The target is the TerB family tellurite resistance protein from Polaribacter.

Target sequence: MAILDIYTTGLQKQAVGHFANIVKLAKSDYKITEEENSFIEKMAIKLNIGLTTKNLVLKNPYLFPIQPPVHYEDRITRLYNLAKMIIADGKVALEEKKLLRKLAIGIGFPLGKAKRVCKKALKMVKQNKSLEDFIFEIKRVNRS

Starting minibinder: SEELRLLFNRLLDVLVADDPDDEEEESTAENVVISKKKAKKAVKLLRQILDVAKRIGVSSSLYNAFQELYRDVETGEISQSLVHNLMMTVFQ

Here is the predicted structure of the unmutated complex.
């Protein structure tokens, strides 16, 4: 019970934390576009976010902790999804770049690498690179 | 603690900003080297952060962490883990 409770609670907190970070990016310019809303809905389903929690996160995503994942590749997958949210409406605002860098640090990427890692992430998502290629290249950038 | 979150968010904006004067090649994954210009902006924000933190009575560990970051910024070399831990604490 205690181990299952911790594991179940941790997984739900991580899923909600990731979803909240996606919503933070969508709301960074006051307005959620149709493309962003579609991505938000897909991610809510993928992350198994209940309707009540989804509505609370949409109302104020900043009330939900970031919850960095344990595994390194999970951190890269989160970065991928954050970058996809930013690219979803086609334009990358300065405030979105700064927020992406802060979220990358929050999910576990080094501060000294955040600029380079996020720049590569946005470039690869814009080029429609696969998640597999994305993971490979982000690992290379973060190692150097 | 809304005031504290706002100030810390402004500090992070300074730290993550593009700055052509940054010595990026001198930074490592653990220690980030920042320009004197960034350090001056960061010191001003950290003074405000420390004043607010004292006024609202944050934990001793949180206050000491801000003091440690203040010292790091003065030297121009910032611990990666310190910034990450402060982010987790302030924005939880």

All structures and outcomes here are computed rather than measured, with the effect of each swap inferred from a predicted interface.

Round 1: What does K37R do? The binder's K37 sits in helix 2 and has no lasting contact with the target.

Prediction: The variant outperforms the starting design in silico, so K37R is carried forward. R37 keeps the positive charge and also finds no steady partner, so the contacts don't explain the gain.

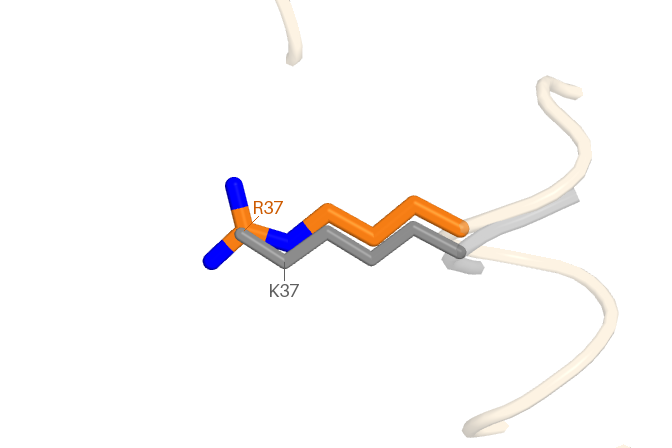
K37R, with the old side chain in gray and the new one in orange; target residues, blue in close-ups, are too distant to appear. Dashes in these pictures mark polar contacts in a single prediction; some don't hold up in repeat predictions, and the text doesn't count them.

Round 2: How does D18Q/M87E fare? The binder's loop residue D18 forms salt bridges with target R101 and K115, while M87 in helix 4 rests against target I105 and G106.

Prediction: It scores far below the best design so far and is dropped. The binder can no longer be placed reliably on the target. Glutamine lacks the charge for salt bridges, and glutamate brings a charge to a nonpolar contact, so either swap could be responsible.

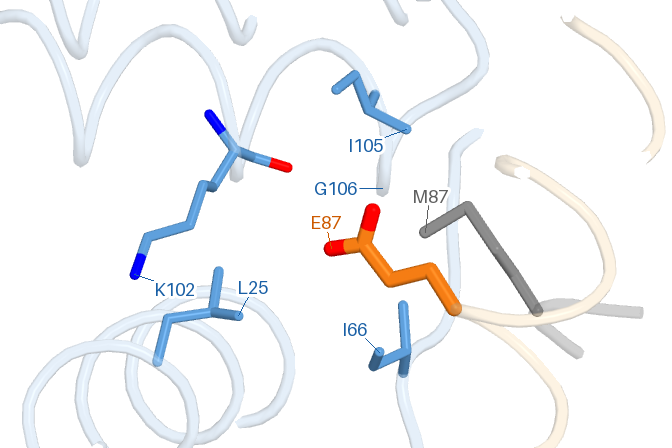
M87E with target L25, I66, K102, I105 and G106.

Round 3: What about D18E, which lengthens the acidic side chain that bridges target R101 and K115?

Prediction: Predicted binding is reduced, and D18 stays. E18 touches both partners but forms a salt bridge only with R101, and binder M88 loses contact with target I66. The shorter aspartate probably holds its charge where both basic groups can reach it.

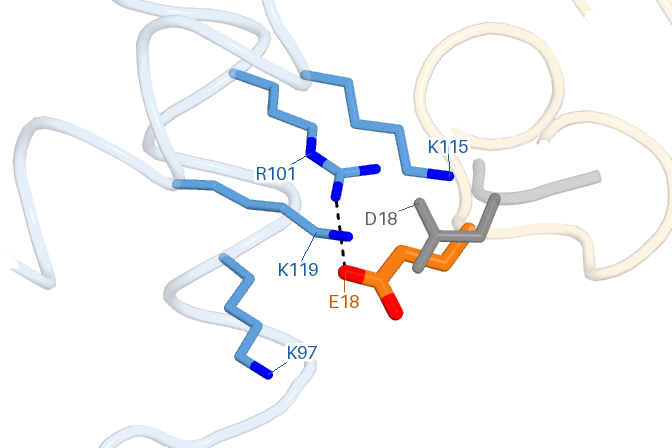
D18E with target K97, R101, K115 and K119.

Round 4: What happens with A17G? This removes the methyl group from a binder loop residue that only grazes target R101.

Prediction: Predicted binding is essentially unchanged, and the swap is not kept. G17 grazes R101 too. Binder I78 and Q92 pick up contacts with target L111 and P65, respectively, with no clear benefit. The methyl group seems to contribute little.

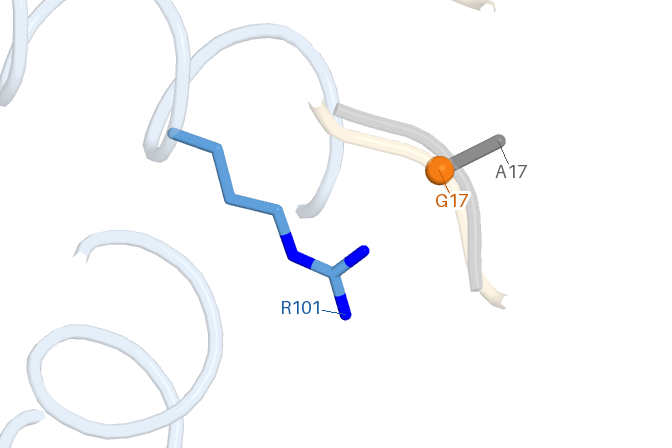
A17G beside target R101.

Round 5: How does the design respond to D13Q? In the binder's helix 1, D13 forms a salt bridge with target K102.

Prediction: The swap is predicted to diminish binding sharply, so D13 remains. No dependable bound arrangement emerges. Glutamine can still hydrogen bond but is neutral and longer, which suggests that a well-placed negative charge matters beside this lysine.

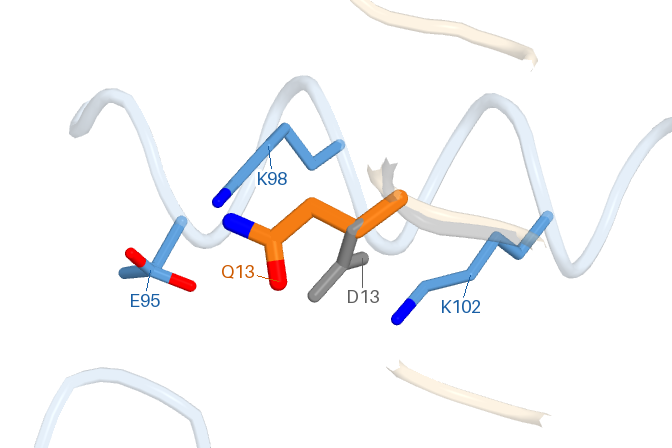
D13Q laid onto the earlier design's pose, with target E95, K98 and K102.

Round 6: What comes of E24D/Q80L? The binder's loop residue E24 brushes target G112, K115 and R116. Q80, in helix 4, lies against target P110 and L111 and hydrogen bonds to the L111 backbone.

Prediction: The pair underperforms in silico and is set aside. D24 makes a salt bridge with target K115, and helix 1 gains contacts, while L80 keeps the packing but cannot make glutamine's hydrogen bond. That loss may outweigh the gains, though neither swap is tested alone.

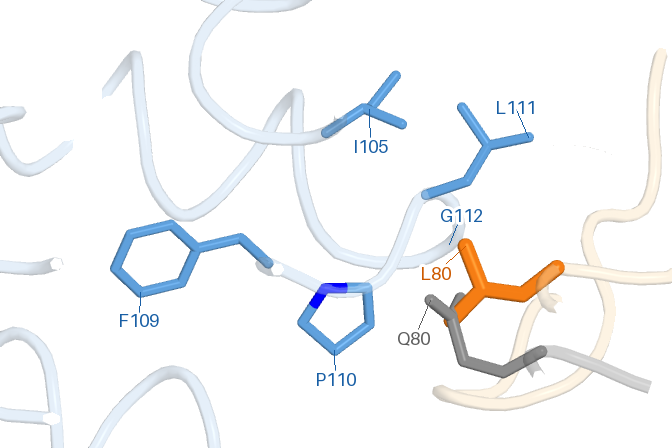
Q80L with target I105, F109, P110, L111 and G112.

Round 7: What is the effect of L12R, at a helix 1 leucine that leans on target K102?

Prediction: This variant is predicted to bind much worse, with no trustworthy placement on the target, and L12 is retained. Leucine likely suits the hydrocarbon stem of the lysine, whereas arginine would put one positive charge beside another.

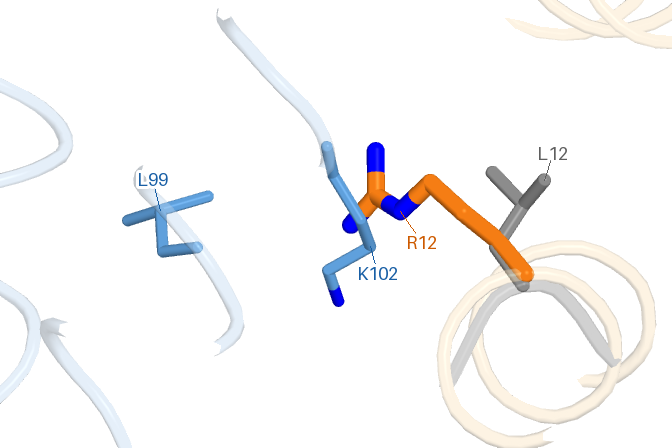
L12R laid onto the earlier design's pose, with target L99 and K102.

Round 8: Where does D18N/E24R lead? Both are acidic binder loop residues: D18 pairs with target R101 and K115, and E24 skims target G112, K115 and R116.

Prediction: Predicted binding is greatly reduced, and neither swap is kept. The modelled complex is too uncertain to read contacts from. Neutralizing one acid and reversing the other plausibly spoils the attraction to this basic patch, but their shares can't be separated.

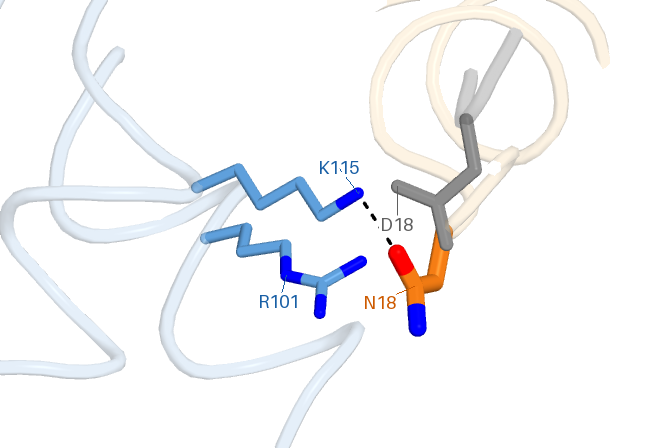
D18N with target R101 and K115.

Round 9: What does V16S/A17Y change? V16 in the binder's helix 1 nestles against target R101 and K102, and its backbone hydrogen bonds to R101. Its neighbor A17 makes only glancing contact with that arginine.

Prediction: The variant falls far below the best design so far in silico and is discarded. It has no convincing docked position. Serine may give up useful nonpolar packing, tyrosine may be too bulky, or both.

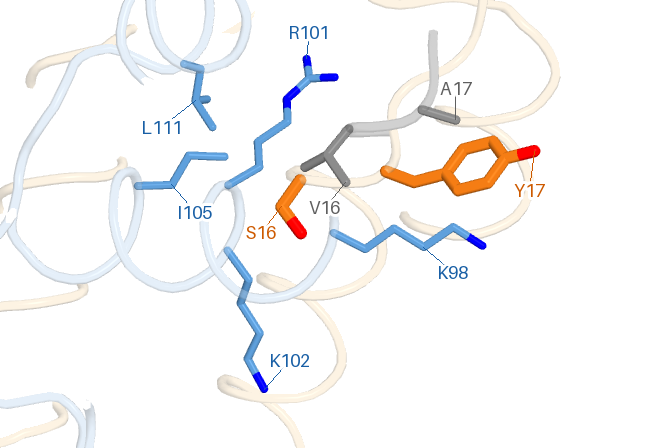
V16S/A17Y with target K98, R101, K102, I105 and L111.

Round 10: How about N31S/E74Q? Neither N31, in the binder's strand 1, nor E74, in helix 3, touches the target consistently.

Prediction: Predicted binding is improved, and both swaps join K37R. The new residues also lack steady contacts, but the interface shifts elsewhere. Binder N9, Q80 and H84 gain hydrogen bonds to the backbone of target K27, G112 and I105, respectively, while Q80 loses its packing against target P110 and L111. A small change in seating may explain the gain, which can't be assigned to either swap.

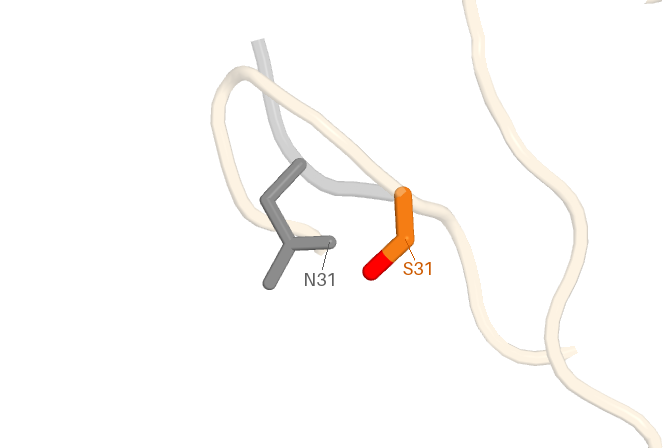
N31S, with no target residue near enough to draw.

Round 11: What follows from R5L/N9E in helix 1? Binder R5 lies against target Y62, and N9 hydrogen bonds to target K102 and to the backbone of target L25 and K27.

Prediction: The pair is predicted to bind far worse and is left behind. Where the binder sits becomes uncertain. Unlike asparagine, charged glutamate cannot donate hydrogen bonds to backbone carbonyls, a plausible cause, although losing the arginine's contact with Y62 could matter too.

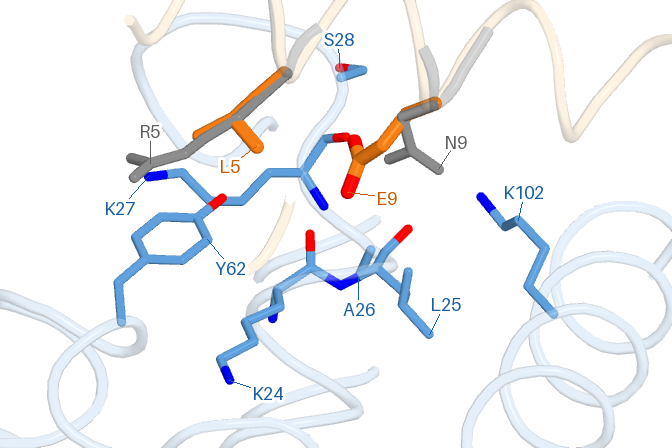
R5L/N9E laid onto the earlier design's pose, with target residues including L25, K27, Y62 and K102.

Round 12: How does V16W/M88V play out? Binder V16 now sits among target K98, R101 and K102, while M88 in helix 4 contacts target I66 and G106.

Prediction: It underperforms heavily in silico, yielding no reliable complex, and both swaps are dropped. Tryptophan may overfill the space at position 16, and valine may lack methionine's reach at 88. Either could account for the loss.

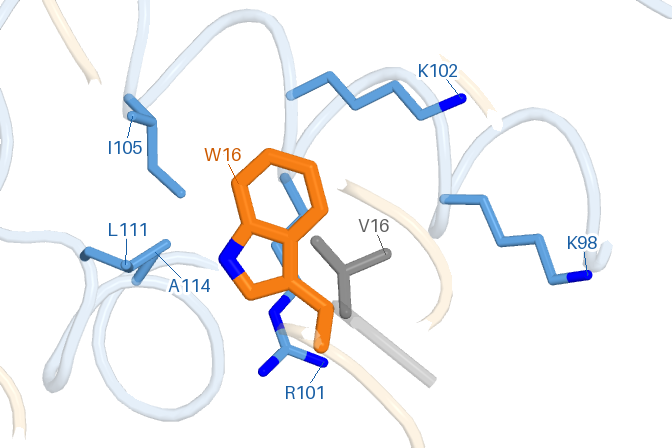
V16W with target K98, R101, K102, I105, L111 and A114.

Round 13: What does A17L do on its own? This binder loop alanine lies at the very edge of target R101 and K115.

Prediction: Predicted binding is strongly reduced, so A17 stays. L17 only brushes target K98 and R101. Binder D18 gains contacts with target K115 and K119, but R5, N9 and M87 lose theirs with target Y62, K27 and L25, respectively. Since glycine is tolerated and the tyrosine variant also fares poorly, bulk here may nudge the whole binder out of position.

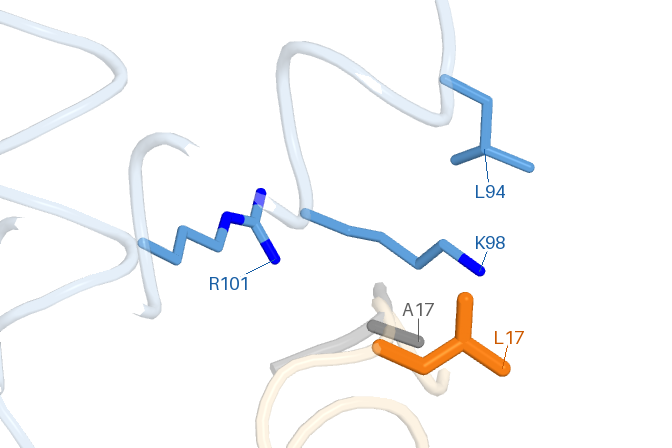
A17L with target L94, K98 and R101.

Round 14: And D18E/V83F? Binder D18 bridges target R101 and K115, while V83 in helix 4 just reaches target L111.

Prediction: The combination scores far below the best design so far and is not adopted. F83 packs against L111, but E18 again keeps only the R101 salt bridge. Binder N9 and H84 lose hydrogen bonds to target K27 and I105, and binder F91 leaves target Y62. The drop is larger than for D18E alone, so phenylalanine may add a cost, though the parent design has also changed.

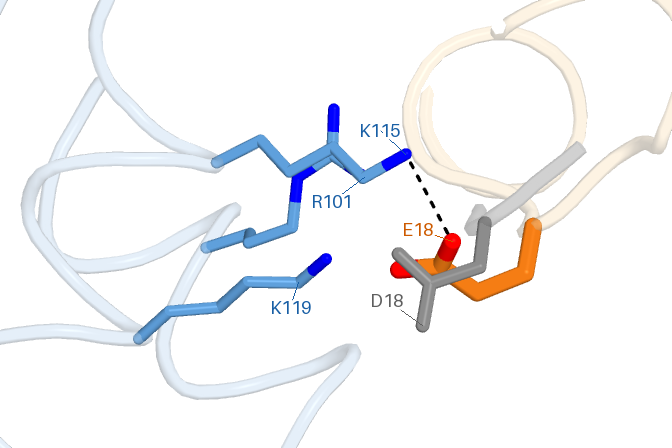
D18E with target R101, K115 and K119.

Round 15: What happens when V32A trims a strand 1 side chain that touches target L111 and G112?

Prediction: The variant scores about level with the best design so far, which keeps V32. A32 still touches L111, and binder Q80 regains contact with target P110. The extra bulk of valine appears dispensable.

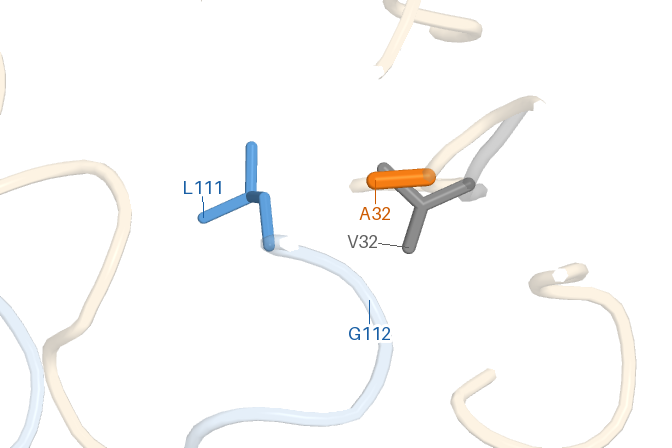
V32A with target L111 and G112.

Round 16: How does E3A/L15I compare? Both are in the binder's helix 1, where E3 has no regular target partner and L15 rests on target L111.

Prediction: The pair is predicted to bind worse and is not kept. I15 still meets L111. Binder Q80 gains packing on target P110 and L111 but loses its hydrogen bond to G112, while binder R5 and N9 let go of target Y62 and K27. Isoleucine's branching near the backbone might shift the helix, though E3A could contribute.

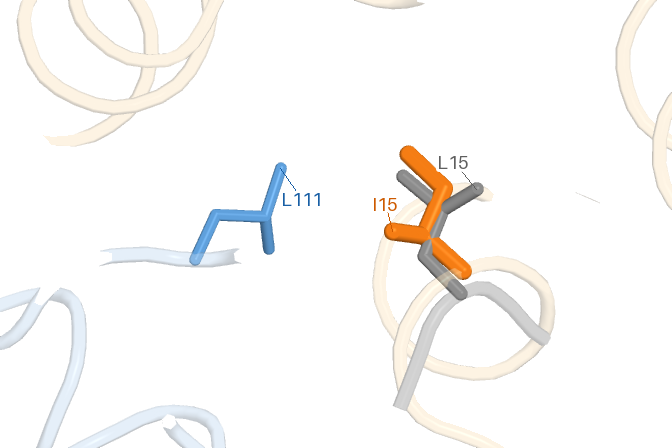
L15I beside target L111.

Round 17: What does G76R bring? G76 is a binder loop residue with no persistent target contact.

Prediction: The swap is predicted to boost binding and is carried forward. R76 has no persistent contact either, so the contacts leave this result unexplained.

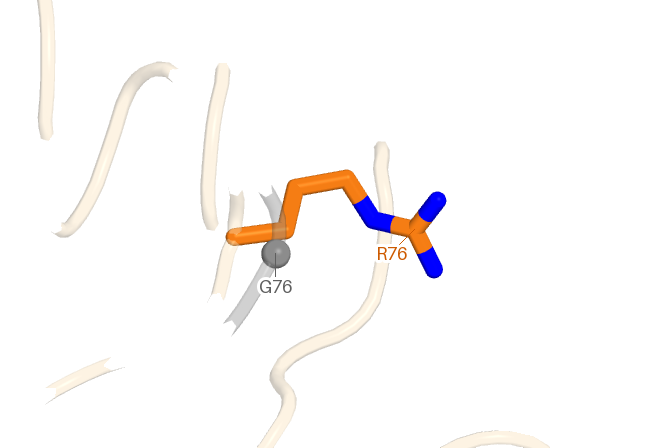
G76R, with no target residue close enough to show.

The best design overall carries N31S/K37R/E74Q/G76R. It is predicted to bind far better than the start, with a confidently modelled interface.

Final sequence: SEELRLLFNRLLDVLVADDPDDEEEESTAESVVISKRKAKKAVKLLRQILDVAKRIGVSSSLYNAFQELYRDVQTREISQSLVHNLMMTVFQ

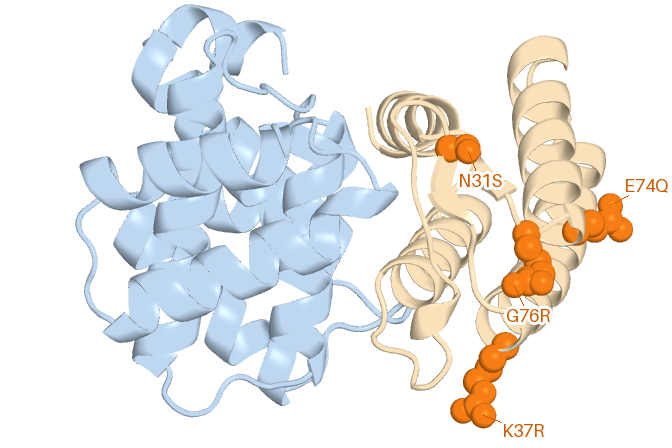
The whole final complex, with the target in pale blue, the binder in pale orange and side chains that differ from the start as orange spheres.

So what does this target want? The predictions favor a binder that meets its basic patch with short acidic side chains: D13 for target K102, and D18 for target R101 and K115, where even glutamate underperforms. Beside them, they favor moderately sized nonpolar residues, L12 and V16, against the stems of the target's basic side chains, and a small residue at position 17.

Around that core, binder N9, Q80 and H84 offer hydrogen bonds to the target's backbone, while M87, M88 and F91 cover a largely nonpolar surface that includes target L25, Y62, I66 and I105. Hydrogen bond donors and hydrophobic side chains, respectively, seem to suit these sites, though the evidence comes from modelled contacts and paired swaps.

The predictions argue against neutralizing the key aspartates, placing a positive charge at position 12, or adding bulk at 17. Every gain comes from positions without steady target contact, so the favored approach is to preserve the contacting residues and explore the scaffold around them.